Designing a minibinder for a DUF6294 family protein

A site built largely from strands poses two chemical problems at once: exposed backbone groups need precisely placed hydrogen-bond partners, while a mixture of aromatic and charged side chains needs matching shape and polarity. The target here, a DUF6294 family protein from Streptosporangiaceae, presents such a site. All structures and binding effects described below are computed predictions, and none is a laboratory result.

Target sequence: MRGTRRMLGAVSTAAALITGLTFTTTGTAHAQDAADLPTKTFTFGTGRAGDCTMFSGAQWILRADGRAKFTGRVTSSDDDDAWLMWAKIKDADGAVLGWLRNSHANPTNRTKFVMNMPSHRDSYRWDLDYDDAEFSPRLFPLIEHMALSSHC

Starting binder: QPPPKKSKHAIFEAYGNGGGQQQQQQQFTPEEQEEYDEIMKQLDNDENEPELLRRLERLERRQQQQ

This is the structural model for those sequences.
């Protein structure tokens, strides 16, 4: 609130009194802080593609403003491998609503997420924050399933 | 008897908050495998993504109908 709402809350006044008006907060309830927005969480079991394993417990977390985050752990039994992931969002009937977009990708390949795995001796945390992935926020109420098209 | 070749493609599904979870095996016919490989090559080159994603979804959907 840039504070230029003429006035506060109409609420004149400050200081005094009546304040029960405290309408204050009226507007307050609008939950403008992103931390308070609703989320939907999709948790995946163990998965395999090619030489690669995604360990159980990987999650996509979708936030009502169209931001998404991911956490997971992956490994490959080969060296210099890469996990490619495309993430579909689906409605309750399984119809595809769209694909999550990588917020840092080129406009011509906006939906690819990649984790490079240089050594078969390691496992790798795959963490994407809410600044890293997105979808159209008006889809949020419709989303009930996710499917990850994985290539490794 | 040698094991089947490992598929580089897999679909991992989740239904919100721990609903059903499953991985689908992707046994493509030779023709489907060739199309999948071409789709992946082109997606890696950042070309025509909306069409390539539609083609990928069609391949994946046929697996679910078998």
């Amino acid at each position: 609130m840039r504070g230029t709402r003429r006035m506060l809350g109409a609420v004149s006044t400050a200081a005094a009194l009546i304040t029960g008006l405290t309408f204050t907060t009226t507007g307050t309830a609008h939950a403008q802080d992103a931390a308070d927005l609703p989320t939907k969480t999709f948790t995946f079991g163990t998965g395999r593609a090619g030489d690669c394993t995604m360990f159980s417990g990987a999650q996509w977390i979708l936030r009502a403003d169209g931001r998404a985050k991911f956490t997971g752990r992956v490994t490959s039994s080969d060296d210099d491998d890469a996990w490619l992931m495309w993430a579909k969002i689906k409605d309750a009937d399984g119809a595809v609503l769209g694909w999550l977009r990588n917020s840092h990708a080129n406009p011509t390949n906006r939906t690819k997420f990649v984790m490079n795995m240089p050594s078969h001796r390691d496992s790798y945390r795959w963490d994407l924050d809410y600044d890293d992935a997105e979808f159209s926020p008006r889809l949020f109420p419709l989303i009930e399933h996710m499917a990850l098209s994985s290539h490794c | 008897q040698p094991p089947p070749k490992k598929s580089k493609h897999a679909i991992f599904e989740a239904y919100g908050n721990g609903g059903g979870q499953q991985q689908q095996q992707q046994q493509f016919t030779p023709e489907e495998q060739e199309e999948y490989d071409e789709i992946m090559k082109q997606l890696d080159n950042d070309e025509n993504e909306p069409e390539l994603l539609r083609r990928l979804e069609r391949l994946e959907r046929r697996q679910q109908q078998q």

The 66-residue binder meets the target with a strand, two helices and their adjoining loops. Each mutant is made from and compared with the running best, initially this starting design, and only a superior mutant replaces it. Residues belong to the binder unless marked as the target's.

Problem: What happens when F12V, E13L and L43F are combined?

Solution: The modelled interface deteriorates. Phe12 lies among target Phe44, Gly47, Arg48, Met54, Trp83, Leu148 and Ser150, whereas Val12 keeps the backbone hydrogen bond but packs only against target Phe44. Leu13 gives up a salt bridge to target Lys90, Phe43 reproduces leucine's contacts, and Leu53 loses target Trp86. Valine probably underfills the ring's space, although the effects cannot be separated.

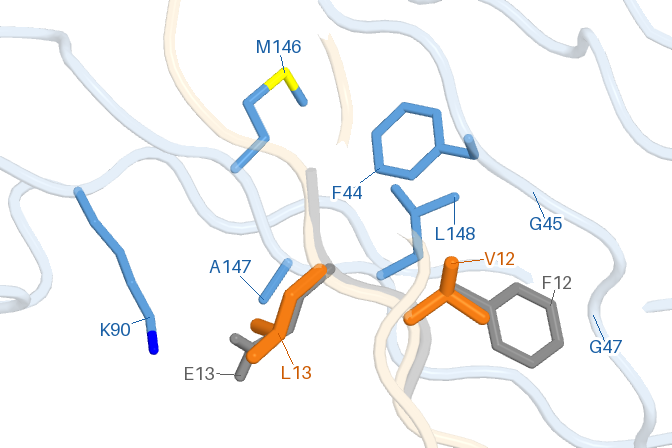
F12V and E13L, with old side chains in gray, new ones in orange, and target residues including Phe44, Lys90 and Leu148 in blue. Dashes in these pictures mark polar contacts in a single prediction; the text counts only contacts that most of the models share.

Problem: How does the mutant carrying H9T, G16N and E49Q fare?

Solution: It is inferior by the score and cannot be placed reliably on the target. In the running best, His9 is peripheral, Gly16 bonds to the backbone of target Glu144, and Glu49 hydrogen-bonds to target Arg110 and Thr111. Neutral glutamine may hold that loop less well than a carboxylate does.

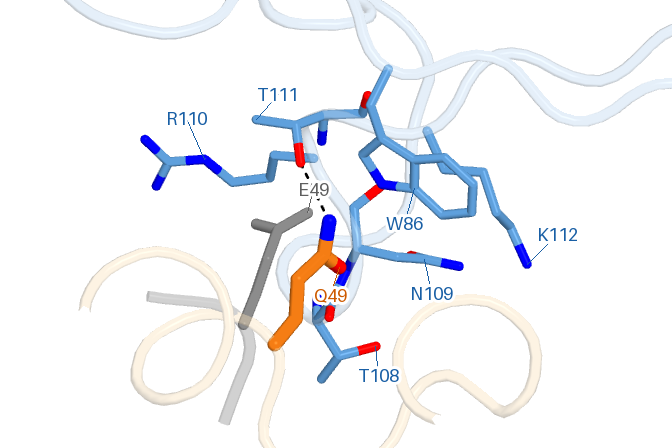
E49Q beside target Asn109, Arg110 and Thr111.

Problem: What follows from K8Y, Y36K and D46Y?

Solution: The calculation strongly disfavors them and yields no dependable pose. Lys8 ordinarily rests against target His151 and Cys152, Tyr36 packs and hydrogen-bonds with that same histidine, and Asp46 pairs with target Lys112. Removing both the ring at 36 and the charge at 46 plausibly contributes.

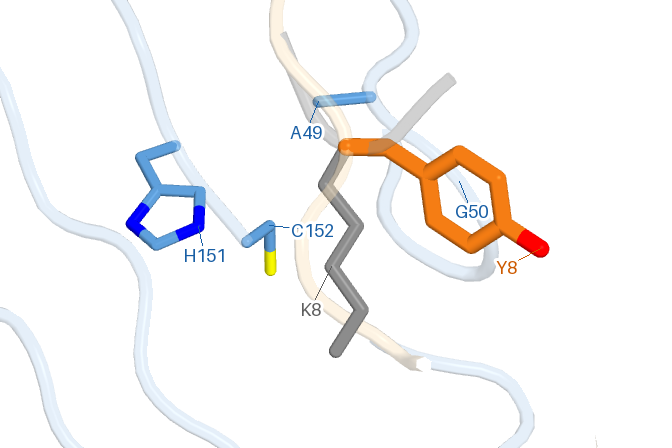
K8Y near target His151 and Cys152.

Problem: How do S7T, Y15F and L56I compare with the running best?

Solution: They are disfavored, and the binder's placement becomes uncertain. Ser7 makes a backbone bond to target Gly50, Tyr15 leans on target His145, and Leu56 only grazes the site. These contacts do not explain why such conservative mutations lose ground.

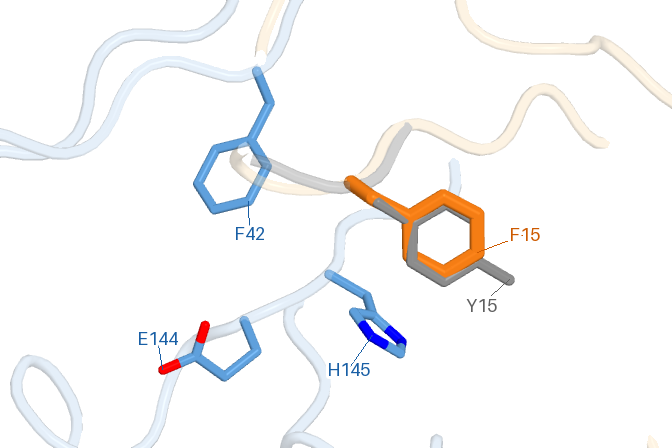
Y15F with target Phe42, Glu144 and His145.

Problem: What is the effect of A10I, E13R and L53F?

Solution: The mutant is far inferior by the score, with no trustworthy pose. Beforehand, Ala10 touches target Ala49, Glu13 pairs with target Lys90, and Leu53 sits against target Trp86, Trp99 and Thr111. Arginine might repel the lysine, and phenylalanine might fit poorly beside the tryptophans.

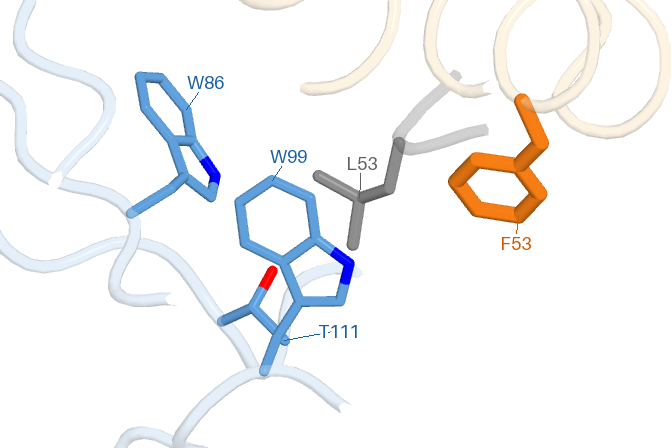
L53F, laid onto the earlier design's pose, by target Trp86, Trp99 and Thr111.

Problem: Where do S7L, E13P and Y15D lead?

Solution: The modelled interface deteriorates sharply, and the new contacts cannot be read with confidence. The original residues meet target Gly50, Lys90 and His145, respectively. Proline lacks an amide hydrogen and restricts backbone geometry, so at position 13 it may distort the strand that pairs with the target.

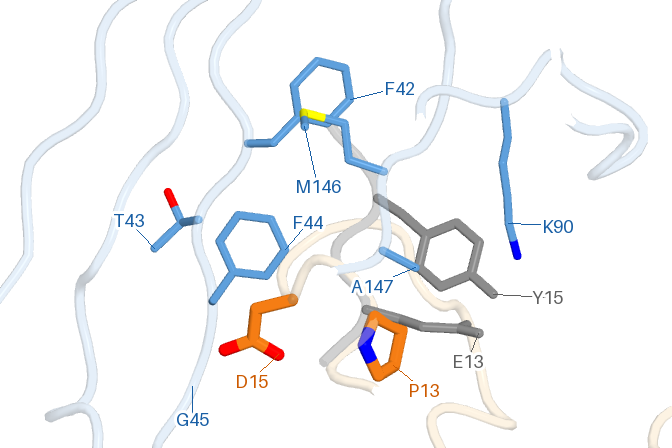
E13P and Y15D near target Phe42, Lys90 and Ala147.

Problem: How does the calculation treat K6Y, Q23Y and D46T?

Solution: The outcome is essentially unchanged, and the starting design stays. Salt bridges from Lys6 to target Asp51 and from Asp46 to target Lys112 disappear, while Tyr23 adds a hydrogen bond to the backbone of target Arg48. Either the gain offsets the losses, or those charge pairs contribute little.

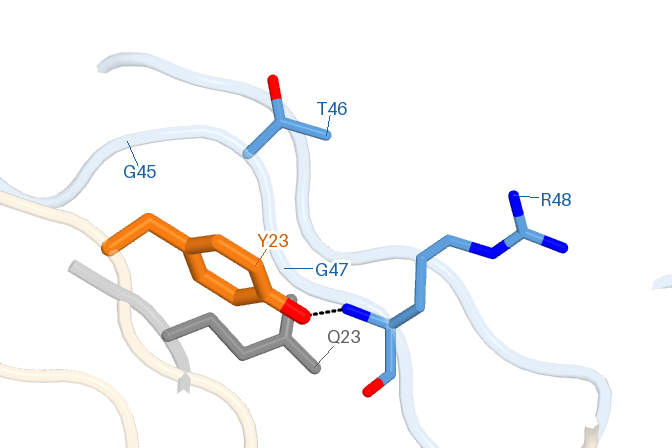
Q23Y alongside target Gly47 and Arg48.

Problem: What do D44I, E57D and Q64E do together?

Solution: The modelled interface improves, and all three enter the running best. Asp44 pairs with target Lys112, whereas Ile44 reaches that lysine through a backbone hydrogen bond and packs against target Leu84. Glu57 makes little contact, but the shorter Asp57 forms a salt bridge with target Lys88 and touches target Trp99. Position 64 remains marginal. Both the nonpolar contact and the new charge pair are plausible contributors.

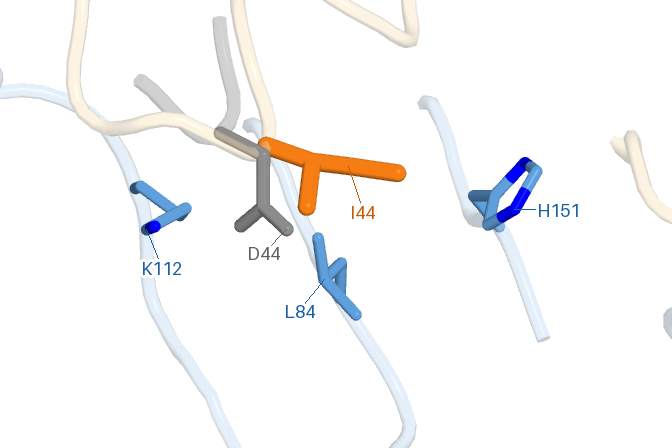
D44I among target Leu84, Lys112 and His151.

Problem: What comes of Q23E, N48V and L53I?

Solution: This mutant is heavily disfavored. Gln23 now packs against target Gly47 and Arg48 and bonds to the latter's backbone, contacts that Glu23 largely surrenders. Ile53 keeps target Trp99 but loses target Trp86 and Thr111, suggesting that side-chain branching matters here. A new contact between Val48 and target Asn109 does not compensate.

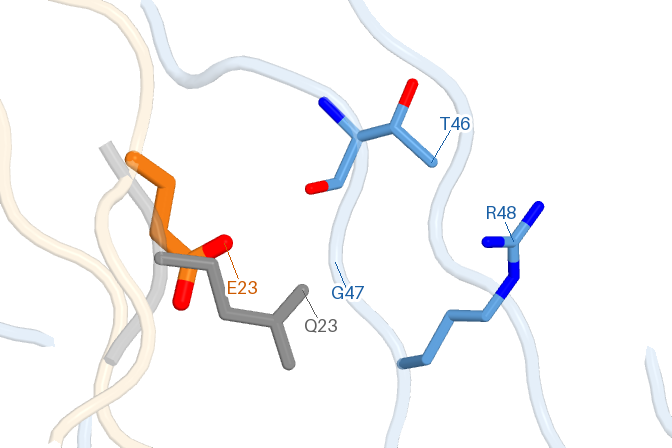
Q23E next to target Thr46, Gly47 and Arg48.

Problem: How does a mutant with E13L, G16P and R54L perform?

Solution: It is inferior by the score. Leu13 drops a hydrogen bond to target His145, and Leu54 gains contact with target Trp99. Pro16 touches target Phe42 and Glu144 but loses glycine's backbone bond to the latter, as expected without an amide hydrogen. Backbone bonds from Leu43 and Asp46 also vanish, so lost hydrogen bonding may outweigh the added packing.

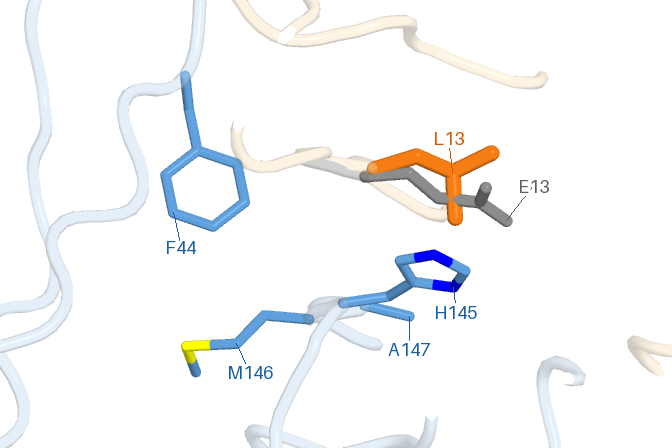
E13L near target His145 and Ala147.

Problem: What results from H9M, F12Q and Q21Y?

Solution: The modelled interface deteriorates greatly. Gln12 finds a hydrogen bond to the backbone of target Gly45 but abandons target Phe44, Met54 and Trp83. Tyr21 trades a hydrogen bond for broader packing, Met9 reaches target His151, and Gln23 loses its hold. A polar amide seems a poor substitute for a ring in nonpolar surroundings.

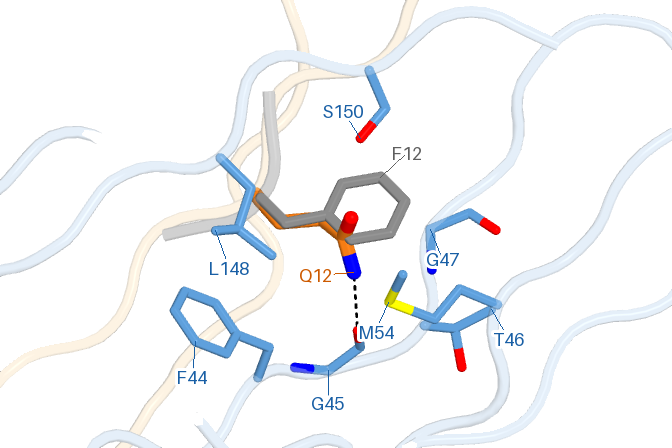
F12Q amid target Phe44, Gly45, Met54 and Leu148.

Problem: And what of A10S, F12Y and R61L?

Solution: The calculation disfavors them by a wide margin, and the pose shifts. Tyr12 still meets target Trp83 but no longer packs against target Phe44, Met54 or Leu148, perhaps because its hydroxyl is hard to accommodate. Ser10 exchanges contact with target Ala49 for a bond to the backbone of target Arg48, which Gln23 releases. Position 61 has no lasting contact either way.

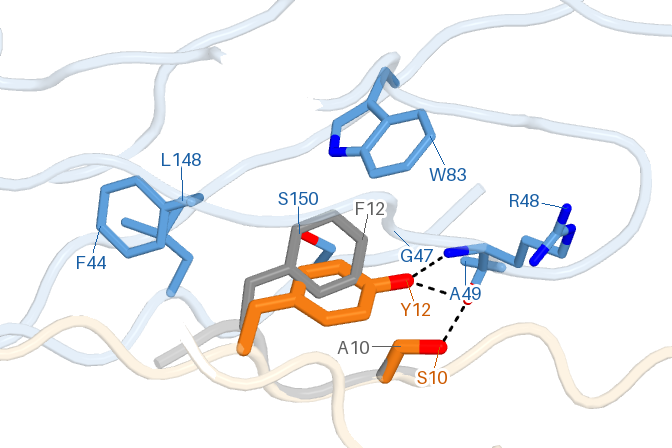
F12Y and A10S with target Phe44, Arg48 and Trp83.

Problem: How do K8Q, E13H and E47L affect the design?

Solution: The mutant is about level by the score and is not carried forward. Gln8 preserves lysine's contacts with target His151 and Cys152, suggesting that the charge is dispensable. His13 loosens glutamate's contacts with target His145 and Ala147, while position 47 goes from glancing contact to none that persists.

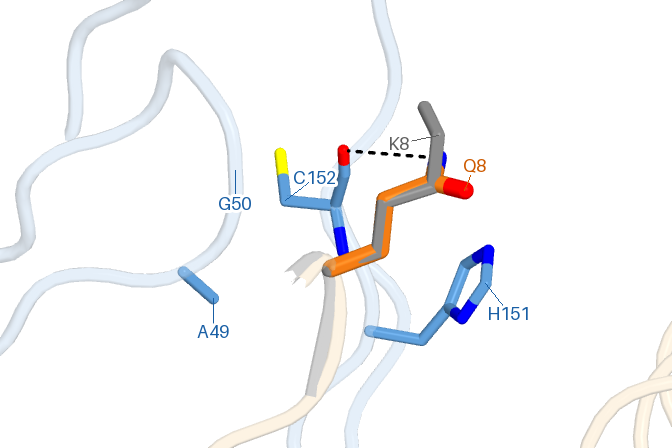
K8Q beside target His151 and Cys152.

Problem: What happens with Y15F, Q21E and E60I?

Solution: The result is far inferior, with no reliable binding arrangement predicted. Tyr15 originally meets target His145, Gln21 meets target Phe44 and Gly45, and Glu60 bonds with target Lys88 and Ser149. Isoleucine can supply neither of Glu60's polar interactions, though the other mutations may share the blame.

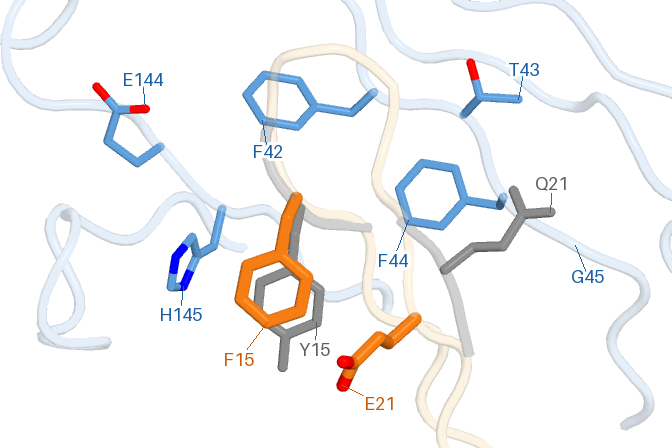
Y15F and Q21E near target Phe44, Gly45 and His145.

Problem: How does the combination of F12N, L43P and L53I fare?

Solution: It is strongly disfavored, and its pose is unresolved. Asparagine removes the ring that meets target Phe44, Met54 and Trp83, while both mutated leucines ordinarily touch target Trp86. Proline may also disturb the first helix, so both nonpolar patches are probably affected.

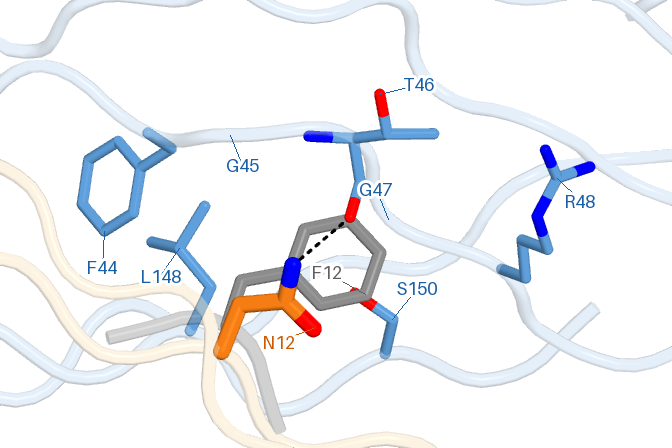
F12N with target Phe44, Gly47 and Leu148.

Problem: What follows from S7Q, I11L and G16A?

Solution: The mutant is superior by the score and becomes the running best. Gln7 retains the backbone bond to target Gly50, and Leu11 settles against target Ala147, which isoleucine only brushes. Ala16 adds contact with target Phe42 while, unlike proline, keeping the backbone bond to target Glu144. The gain may come from extra packing with the backbone pairing intact.

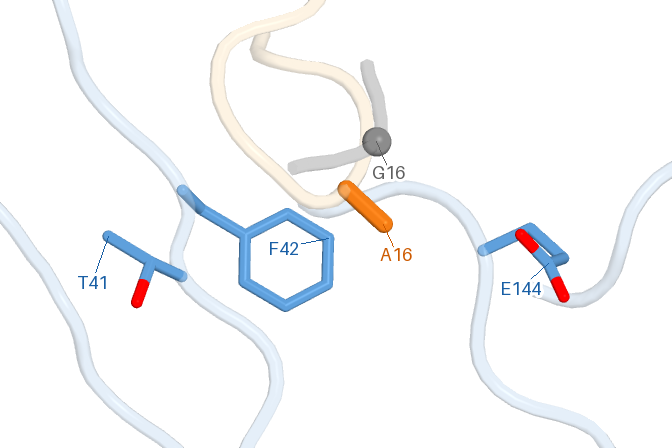
G16A beside target Thr41, Phe42 and Glu144.

Problem: Where do A10L, E13L and Y15N take the design?

Solution: The calculation favors them, and they join the running best. Leu10 packs against target Gly47 and Arg48 instead of Ala49, and Asn15 hydrogen-bonds to target His145, where tyrosine simply rests. Leu13 keeps target Ala147 but sheds polar links to target Lys90 and His145, while Asp46 gains a salt bridge to target Arg110. E13L also appears in two inferior mutants, a reminder that a group's outcome is no verdict on each member.

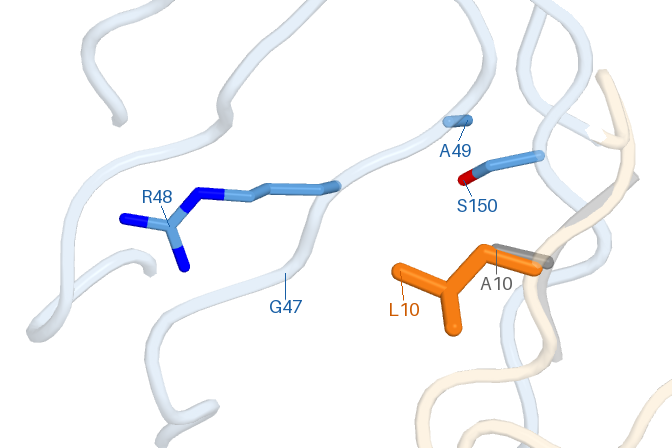
A10L near target Gly47, Arg48 and Ala49.

Problem: What is the effect of F12W, E49H and E64F?

Solution: The modelled interface deteriorates severely, leaving no credible pose. Tryptophan may be too large for the space Phe12 occupies. The mutant also removes the carboxylates through which Glu49 bonds to target Thr111 and Glu64 now pairs with target Lys90.

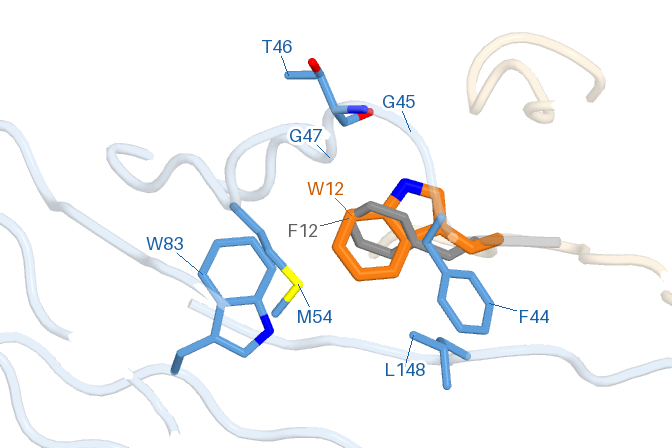
F12W among target Phe44, Met54, Trp83 and Leu148.

Problem: How do M40F, D46N and N48D compare with the running best?

Solution: They are markedly inferior by the score. Phe40 touches target Trp86 and His151 as methionine does, but Tyr36 loses its hydrogen bond to that histidine. Asn46 forfeits salt bridges to target Arg110 and Lys112, while Asp48 gains hydrogen bonds along the same loop. These mixed changes do not readily explain so large a decline.

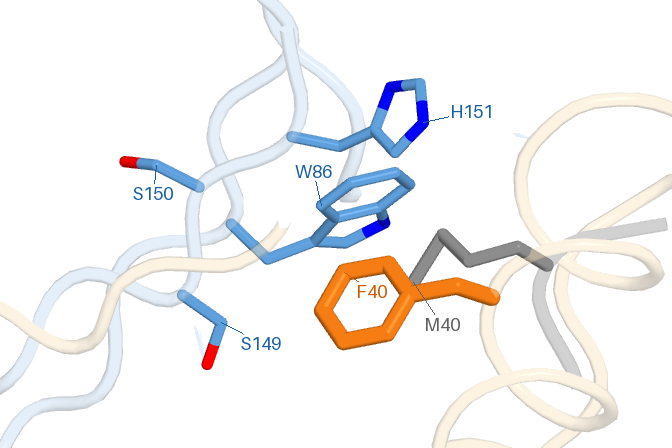
M40F next to target Trp86 and His151.

The overall best carries S7Q, A10L, I11L, E13L, Y15N, G16A, D44I, E57D and Q64E. It is far superior to the start by the score, and its interface is predicted with confidence.

Final binder: QPPPKKQKHLLFLANANGGGQQQQQQQFTPEEQEEYDEIMKQLINDENEPELLRRLDRLERRQEQQ

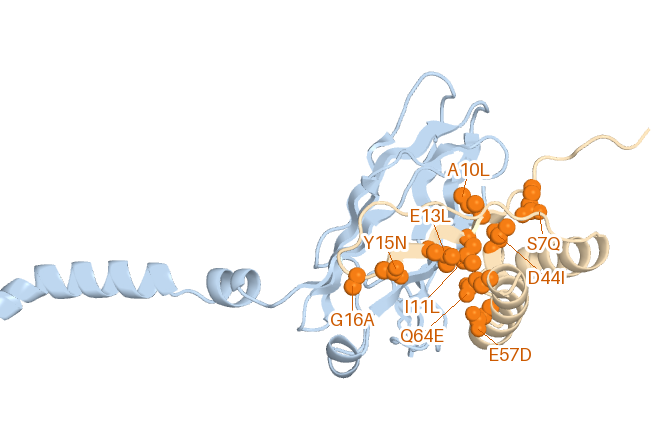
The final complex, with the target in pale blue, the binder in pale orange, and side chains that differ from the start as orange spheres.

For this target, the predictions favor an extended segment whose backbone at positions 8, 10, 12, 14 and 16 pairs with target Cys152, Ser150, Leu148, Met146 and Glu144, respectively. Phenylalanine at 12 appears to anchor it against target Phe44, Met54, Trp83 and Leu148: every mutant with a smaller, larger or more polar residue there is inferior, although each carries other mutations too. The favored design surrounds it with leucines at 10, 11 and 13, alanines at 14 and 16 against target Phe42, and a hydrogen-bonding asparagine at 15.

Along the helices, the predictions favor Tyr36 against target His151, nonpolar Met40, Leu43 and Leu53 around target Trp86, and Ile44 against target Leu84. Acidic side chains border this patch, with Asp46 and Glu49 engaging the target loop from Arg110 to Lys112, Asp57 and Glu60 meeting target Lys88, and Glu64 meeting target Lys90. The calculation disfavors combinations that replace Phe12 or Leu53, remove the carboxylate at 49 or 60, or put proline into the paired segment or the first helix.